# Fitting a nanobody to an AlpA family phage regulatory protein

A protein surface that mixes hydrophobic side chains with lysine, arginine and exposed backbone makes competing demands on a binder. Nonpolar groups gain from being covered, while charged and polar groups pay for lost water unless they find new partners. The site considered here, on an AlpA family phage regulatory protein from Alteromonadaceae, poses this problem across helical surfaces and a short loop.

Target sequence: MTDVTILRLPEVLLKSGSKRSTLWQHIKAGLFVPPIKLGGRSSGFIKHEVDAIIAAHAVGMDDKEVKDLVVKLVEKRKESASKLLQELVA

Starting nanobody (VHH): EVQLVESGGGLVQPGGSLRLSCAASGRTSSLLMVGWFRQAPGQEREFVALIQWRSGDTDYSDSAKGRFTISRDNAKNTVYLQMNSLKPEDTGVYFCAASSKSRPYITYWGQGTQVTVSS

In silico complex, binder last:
Amino acid sequence: MTDVTILRLPEVLLKSGSKRSTLWQHIKAGLFVPPIKLGGRSSGFIKHEVDAIIAAHAVGMDDKEVKDLVVKLVEKRKESASKLLQELVA
Amino acid sequence: EVQLVESGGGLVQPGGSLRLSCAASGRTSSLLMVGWFRQAPGQEREFVALIQWRSGDTDYSDSAKGRFTISRDNAKNTVYLQMNSLKPEDTGVYFCAASSKSRPYITYWGQGTQVTVSS
Repeated sequence: MTDVTILRLPEVLLKSGSKRSTLWQHIKAGLFVPPIKLGGRSSGFIKHEVDAIIAAHAVGMDDKEVKDLVVKLVEKRKESASKLLQELVA
Repeated sequence: EVQLVESGGGLVQPGGSLRLSCAASGRTSSLLMVGWFRQAPGQEREFVALIQWRSGDTDYSDSAKGRFTISRDNAKNTVYLQMNSLKPEDTGVYFCAASSKSRPYITYWGQGTQVTVSS
């Protein structure tokens, strides 16, 4: 099953133990995943991506390792979309 | 190192009110925020309200706005959720949750308190 659970900002702040400003700084620095748009002015975060970053911190990954993880998580978003589009065209 | 204990749940009629309490103990000086979540049977846990510890800034879910108020008592290290105009769809287990700057990426959860809105 590939259902995607979406978290809103308040839950992400609680799960990450971060202030809003700190979370934004981490996103800009590549230390956290960017939000996705949900339509209109709504945005959210993909739960498994948030959980992956939390797990990375729990096992003691440094900033470089976390940045590499974030890049991979965002690339996976794009790969999943590209794969679906290829299936529709084929 | 933060412990949370919820209280104030119970059975209430539609239109009624309840006040939930979340007493924090342990290293409460490093708290960043405290919030309330709820879970109805067969449903995913959902966000209800959040208060930032130092600033007192609040945030609410759409279902809570206008009916619920989150507040804190600094002297007692306690956060409250005042729930007014309760509806059957508010029924569920209400959990207090907190984050702390001393343990980033760790969420502390209480055991939950049952709220039942039924005639």

All structures and binding outcomes here are computational predictions, and none has been measured. Residues are numbered sequentially along each chain, without an antibody numbering scheme. Mutations are always in the nanobody, and each mutant is compared with the parent sequence, the best design up to that point.

## S100G+Y105M

S100G removes a small polar side chain from CDR3, and Y105M replaces an aromatic ring in the same loop with a flexible thioether. The starting design has no reliable placement on the target, so neither original residue has known partners. By the model, the mutant is less likely to bind. Its placement is also uncertain, leaving no contacts to explain the decline.

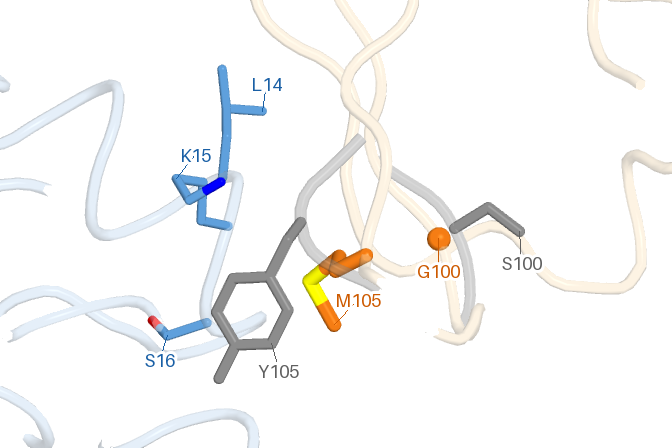
Y105M and S100G near target L14, K15 and S16, with old side chains in gray, new ones in orange and target residues in blue. Here and below, any dashes link polar atoms that lie close in one sampled model; some don't hold up in repeat predictions, and the text doesn't count them.

## L32S

In CDR1, L32S exchanges a hydrophobic leucine, with no established contacts, for a small polar serine. The predicted likelihood of binding falls. The model still cannot settle on a pose, so the reason remains unknown.

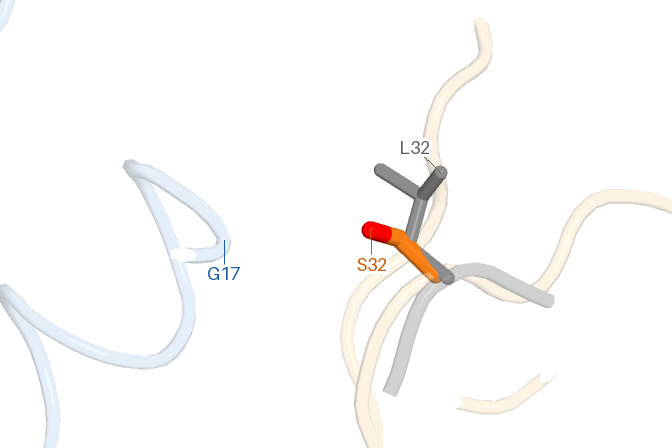
L32S beside target G17.

## G35S

G35S adds a hydroxymethyl side chain at the end of CDR1, where the glycine has no assignable partner. This mutant, too, is modelled as less likely to bind. Without a dependable complex to explain the result, the starting design simply remains the parent sequence.

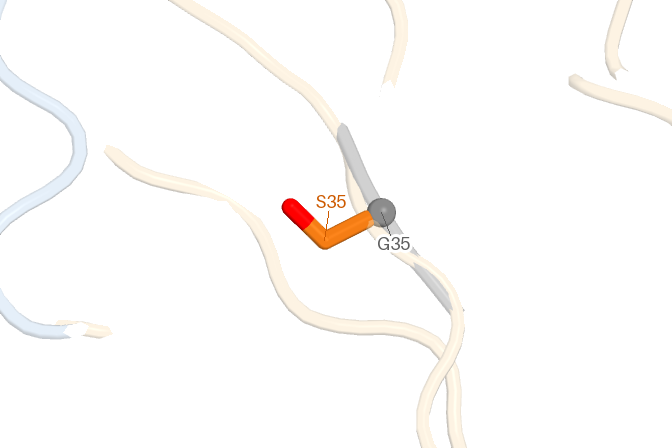
G35S, with no target residue close enough to be drawn.

## D57W+K101E

D57W replaces a CDR2 carboxylate with a large indole ring, while K101E reverses a charge in CDR3. Neither original residue has defined contacts. The model finds the mutant far more likely to bind, and it becomes the parent sequence.

A credible pose now appears, with W57 lying against target K19 and R20. Tryptophan plausibly suits these residues because its broad face can cover their aliphatic stems and interact favorably with positive charge. E101 makes no persistent target contact, although this comparison cannot divide the credit between the mutations.

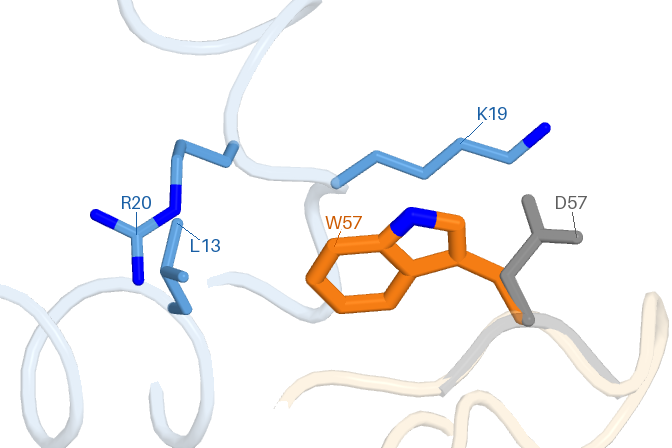
D57W with target L13, K19 and R20.

## T107V

T107 in CDR3 only grazes target L14 and K15. T107V keeps its branched shape but exchanges the hydroxyl for a methyl group. Binding becomes more likely in the model, and the mutation is carried forward.

V107 packs against both residues. Elsewhere, nanobody M33 gains contact with target L13, and nanobody F37 and A97 with target L14. A fully nonpolar side chain probably lets the surrounding surface close more snugly over these leucines.

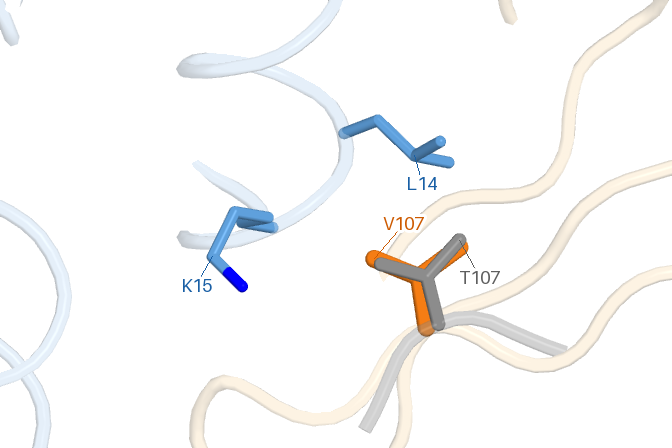
T107V against target L14 and K15.

## Y105L

Y105 in CDR3 hydrogen-bonds through its backbone to target K15 and rests against target D51, I54 and A55. Y105L substitutes a shorter, branched hydrocarbon. The mutant is far less likely to bind, by the model, and has no reliable pose. Leucine could in principle make the same backbone bond, so the loss may reflect altered packing or loop shape in this sequence context.

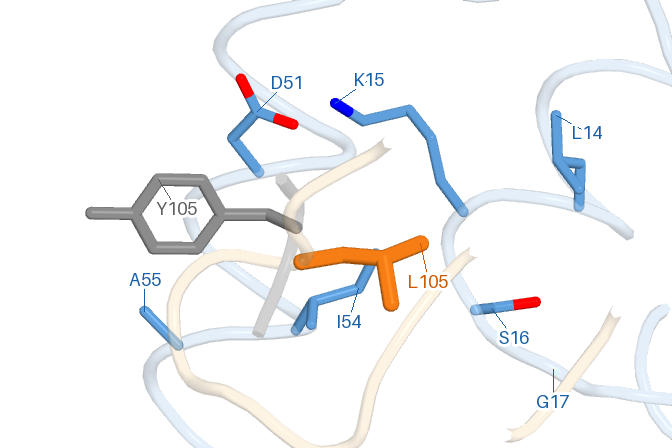
Y105L near target K15, D51, I54 and A55.

## M33L+A98P

M33 in CDR1 spreads across target L13, L14, G17 and S18, whereas A98 in CDR3 only brushes target L14. M33L introduces branching, and A98P constrains the backbone. Together they make predicted binding much less likely, and the pose becomes uncertain. Leucine may lack methionine's adaptable reach, or proline may distort the base of CDR3; the effects cannot be separated.

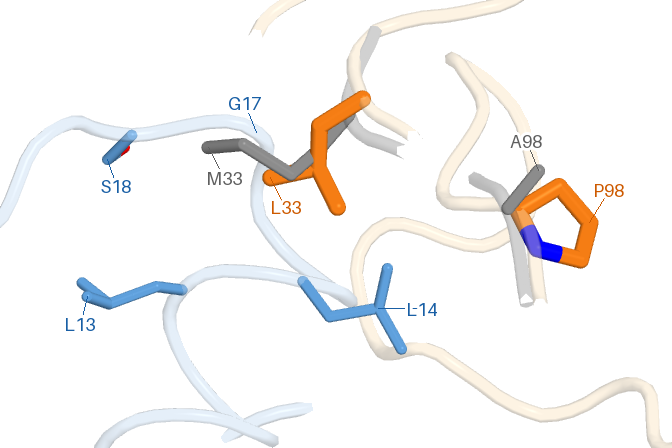
M33L and A98P near target L13, L14, G17 and S18.

## L50R+Y105M

L50R puts a charge in place of the CDR2 leucine that covers target L13 and L14. Y105M removes the ring lying against target D51, I54 and A55. The model rates this mutant far less likely to bind and cannot place it with confidence. Burying arginine against leucines would be costly, but the change at position 105 could also be responsible.

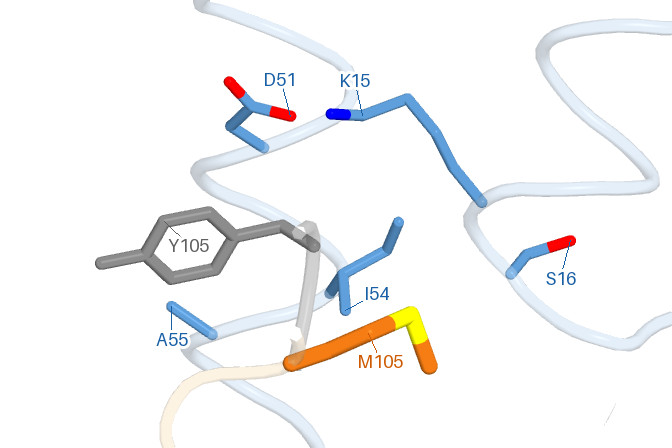
Y105M near target K15, D51, I54 and A55.

## G35W+P104D

G35W places the largest side chain where glycine makes only glancing contact with target L14. P104D introduces a charge at the CDR3 proline that rests on target A58. The computed likelihood of binding drops sharply.

The nanobody adopts a different pose, with W35 against target A55 and V59 and no lasting contact for D104. The indole may be too large for the original arrangement, though losing the proline could contribute.

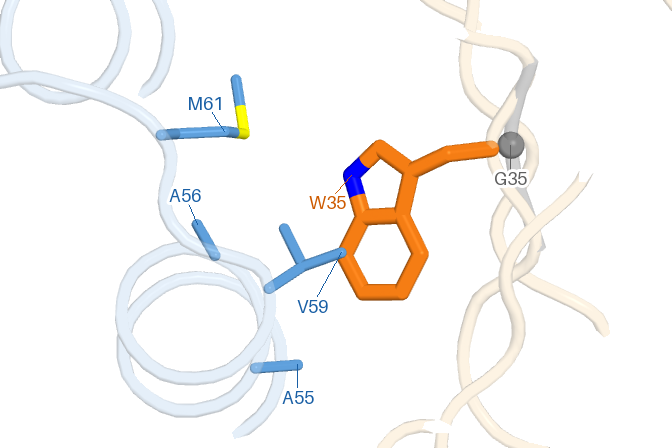
G35W with target A55, A56, V59 and M61.

## W57R

W57R replaces the indole resting on target K19 and R20 with a long, positively charged side chain. By the model, binding is far less likely.

R57 sits close to target R20, bringing like charges together, and the pose shifts. Nanobody L32 picks up target G17, S18 and K19, but M33 loses target G17 and S18, and L50 loses target L13. Repulsion and the loss of aromatic packing probably both matter.

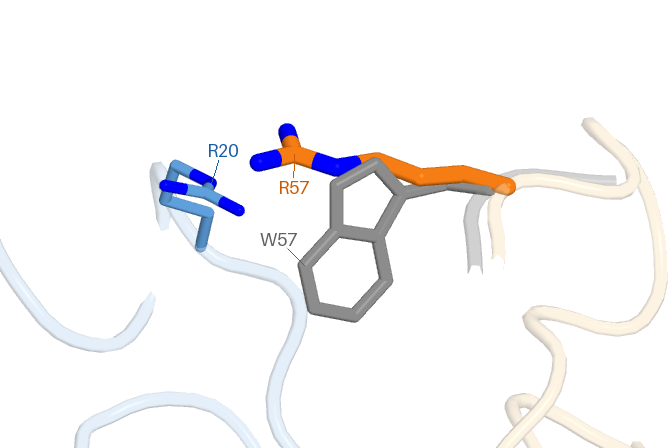
W57R beside target R20.

## D59L+A98R

D59 in CDR2 forms a salt bridge with target R20, and A98 has slight contact with target L14. D59L removes a negative charge, while A98R adds a positive one. The mutant is predicted to be much less likely to bind.

L59 only skims target L13 and R20, and R98 remains marginal against target L14. Losing the salt bridge without gaining substantial packing is a plausible cause, although arginine at the base of CDR3 may carry its own penalty.

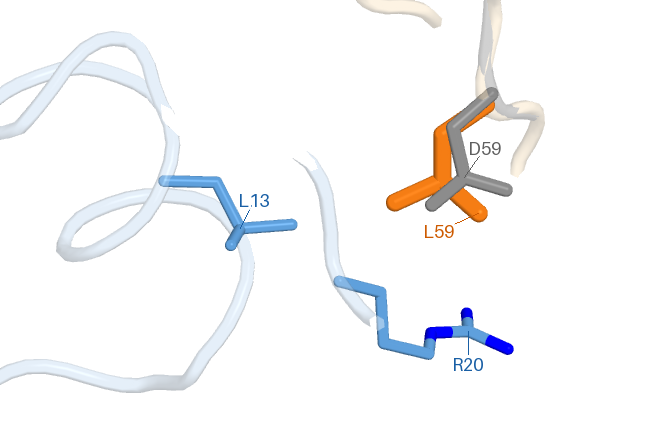
D59L near target L13 and R20.

## S99T+P104L

S99 in CDR3 hydrogen-bonds to the backbone of target L14 and lies against target K15, while P104 contacts target A58. S99T adds a methyl branch, and P104L removes the proline ring. The model judges binding far less likely and offers no dependable pose. Threonine retains a hydroxyl, so crowding at position 99 or a looser loop at position 104 may be the difficulty.

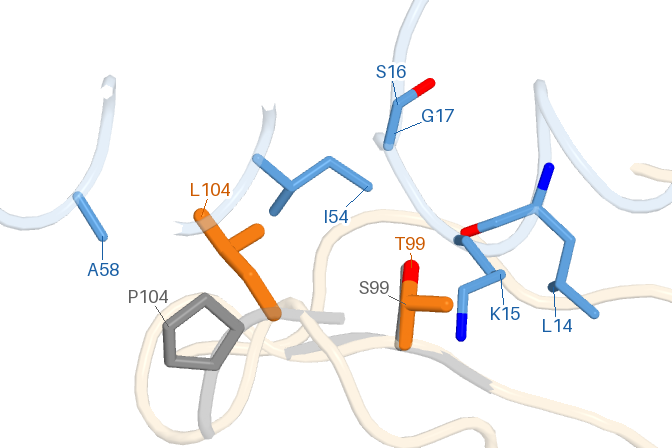
S99T and P104L near target L14, K15, I54 and A58.

## L32F+S99L

L32F enlarges a CDR1 residue at the fringe of target S16 and G17. S99L replaces the serine bonded to the backbone of target L14 with a bulkier, nonpolar residue. The predicted chance of binding falls steeply, and no clear pose survives. Leucine cannot supply a side-chain hydrogen bond, which may explain the result, but the phenylalanine is not tested separately.

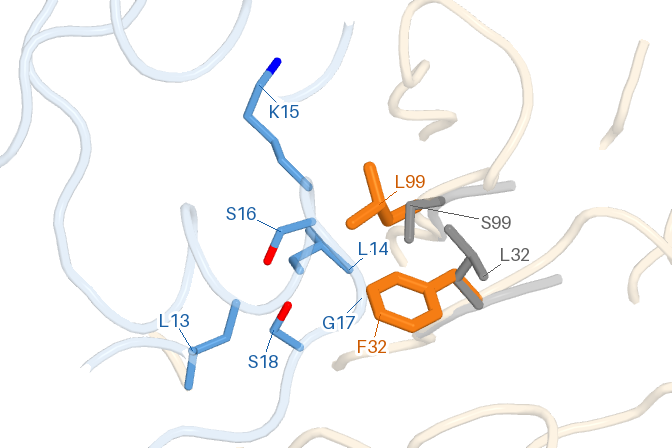
S99L and L32F near target L14, K15, S16 and G17.

## Y105L+I106T

Y105L again replaces the tyrosine that meets target K15, D51, I54 and A55. Here it is joined by I106T, which makes a neighboring residue with no steady target contact more polar. This mutant is more likely to bind, by the model, and becomes the parent sequence.

L105 keeps the backbone hydrogen bond to target K15 and the packing against target D51 and I54. Its contact with target A55 is gone, as is that of nanobody P104 with target A58, and T106 has no regular partner. The contacts therefore do not explain the gain.

Because Y105L alone is strongly unfavorable in the same parent sequence, I106T changes how the leucine is tolerated, perhaps through the conformation of CDR3. Whether I106T would help by itself is unknown.

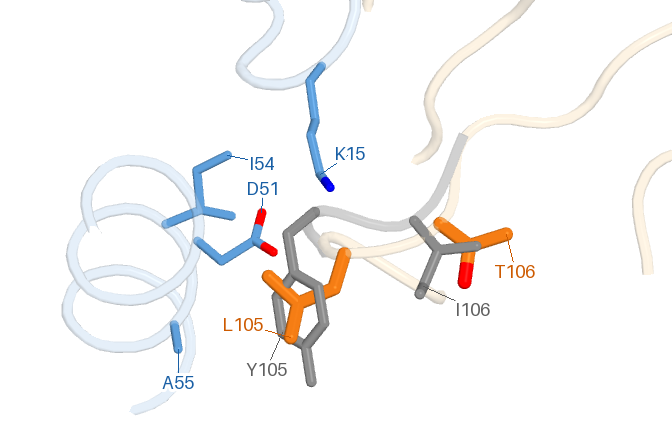
Y105L and I106T with target K15, D51, I54 and A55.

## W57D

W57D restores the original aspartate in place of the tryptophan covering target K19 and R20, while retaining E101. The model makes this mutant far less likely to bind, with no trustworthy pose. This single reversion isolates the importance of W57. Although aspartate complements the target's charge, it probably cannot replace the broad packing surface of the ring.

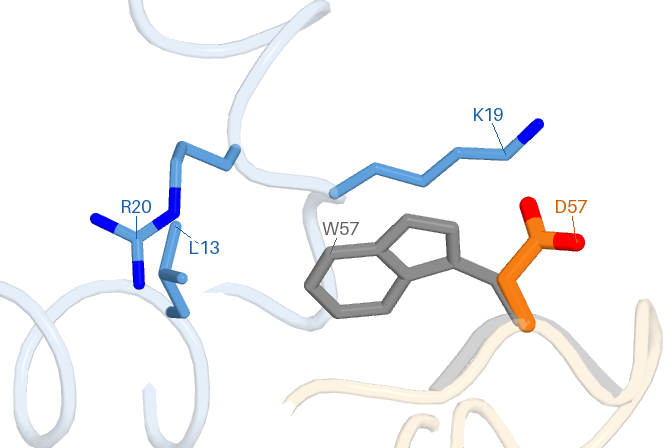
W57D near target L13, K19 and R20.

## L50W+W57Q

L50 now contacts target P10 as well as L13 and L14, and W57 lies on target K19 and R20. L50W+W57Q installs an indole at the first position and a polar amide at the second. Modelled binding becomes much less likely, and the placement is uncertain. Loss of W57 could account for this, consistent with its other replacements, though W50 may also crowd the target's leucines.

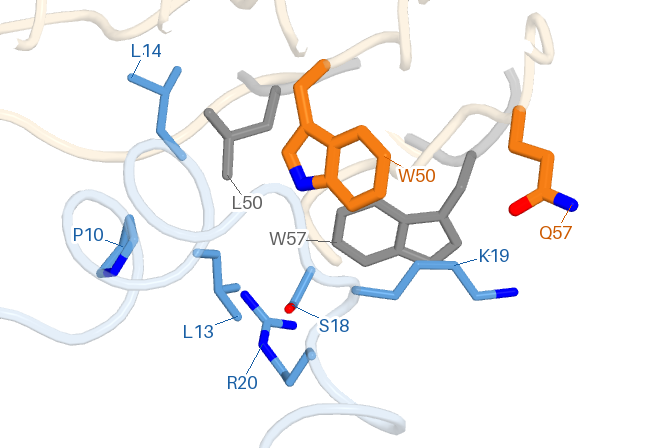
L50W and W57Q with target P10, L13, L14, K19 and R20.

## L105H

L105H puts a polar imidazole in place of the leucine that packs on target D51 and I54 and bonds through its backbone to target K15. The mutant is far less likely to bind, according to the model. H105 nevertheless retains all these contacts, so they do not explain the difference. Histidine may be more costly to bury beside target I54.

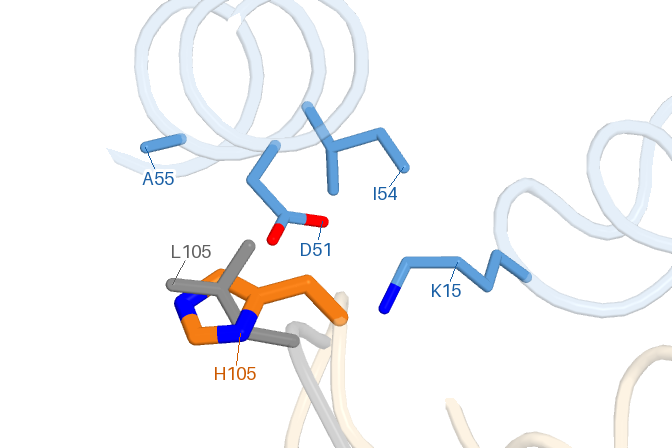
L105H with target K15, D51, I54 and A55.

## W57D+L105Y

W57D+L105Y restores two starting residues, removing the tryptophan on target K19 and R20 and the leucine on target D51 and I54. The model finds binding far less likely and gives no reliable pose. Since W57D alone has a similar effect, the result says little about tyrosine beside T106.

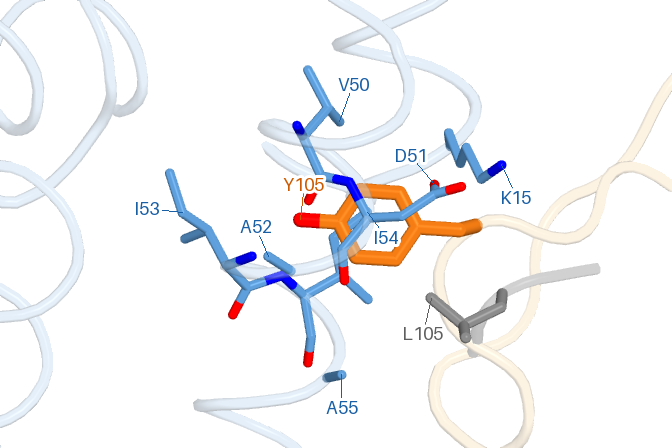
L105Y near target K15, D51, I54 and A55.

## What the target wants from a binder

The best design carries D57W+K101E+Y105L+I106T+T107V. It has a confidently predicted interface and, by the model, is far more likely to bind than the starting nanobody.

Final sequence: EVQLVESGGGLVQPGGSLRLSCAASGRTSSLLMVGWFRQAPGQEREFVALIQWRSGWTDYSDSAKGRFTISRDNAKNTVYLQMNSLKPEDTGVYFCAASSESRPLTVYWGQGTQVTVSS

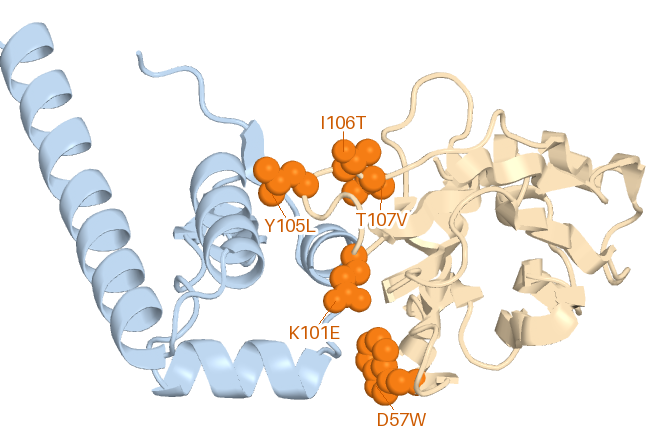
The final complex, with the target in pale blue, the nanobody in pale orange and side chains that differ from the start as orange spheres.

The predictions favor a close-fitting hydrophobic surface around target L14, supplied by nanobody M33, F37, L50, A97 and V107. M33 and L50 also cover target L13, while L50 and framework F47 reach target P10. At position 107, valine is preferred to its polar counterpart, threonine.

At target K19 and R20, the model favors tryptophan at nanobody position 57, with D59 providing a salt bridge to the arginine. Hydrogen bonds anchor the neighboring backbone, from nanobody Q52 to target G17 and from nanobody S99 to target L14. Position 105 bonds through its own backbone to target K15 and packs on target D51 and I54; leucine is favored there in company with T106.

The clearest changes to avoid are aspartate or arginine at position 57, histidine at 105, and leucine at 105 while I106 remains. With less certainty, because the evidence comes from paired mutations, the predictions also discourage extra bulk at positions 35 and 99, a positive charge at 50, and removal of the negative charge at 59.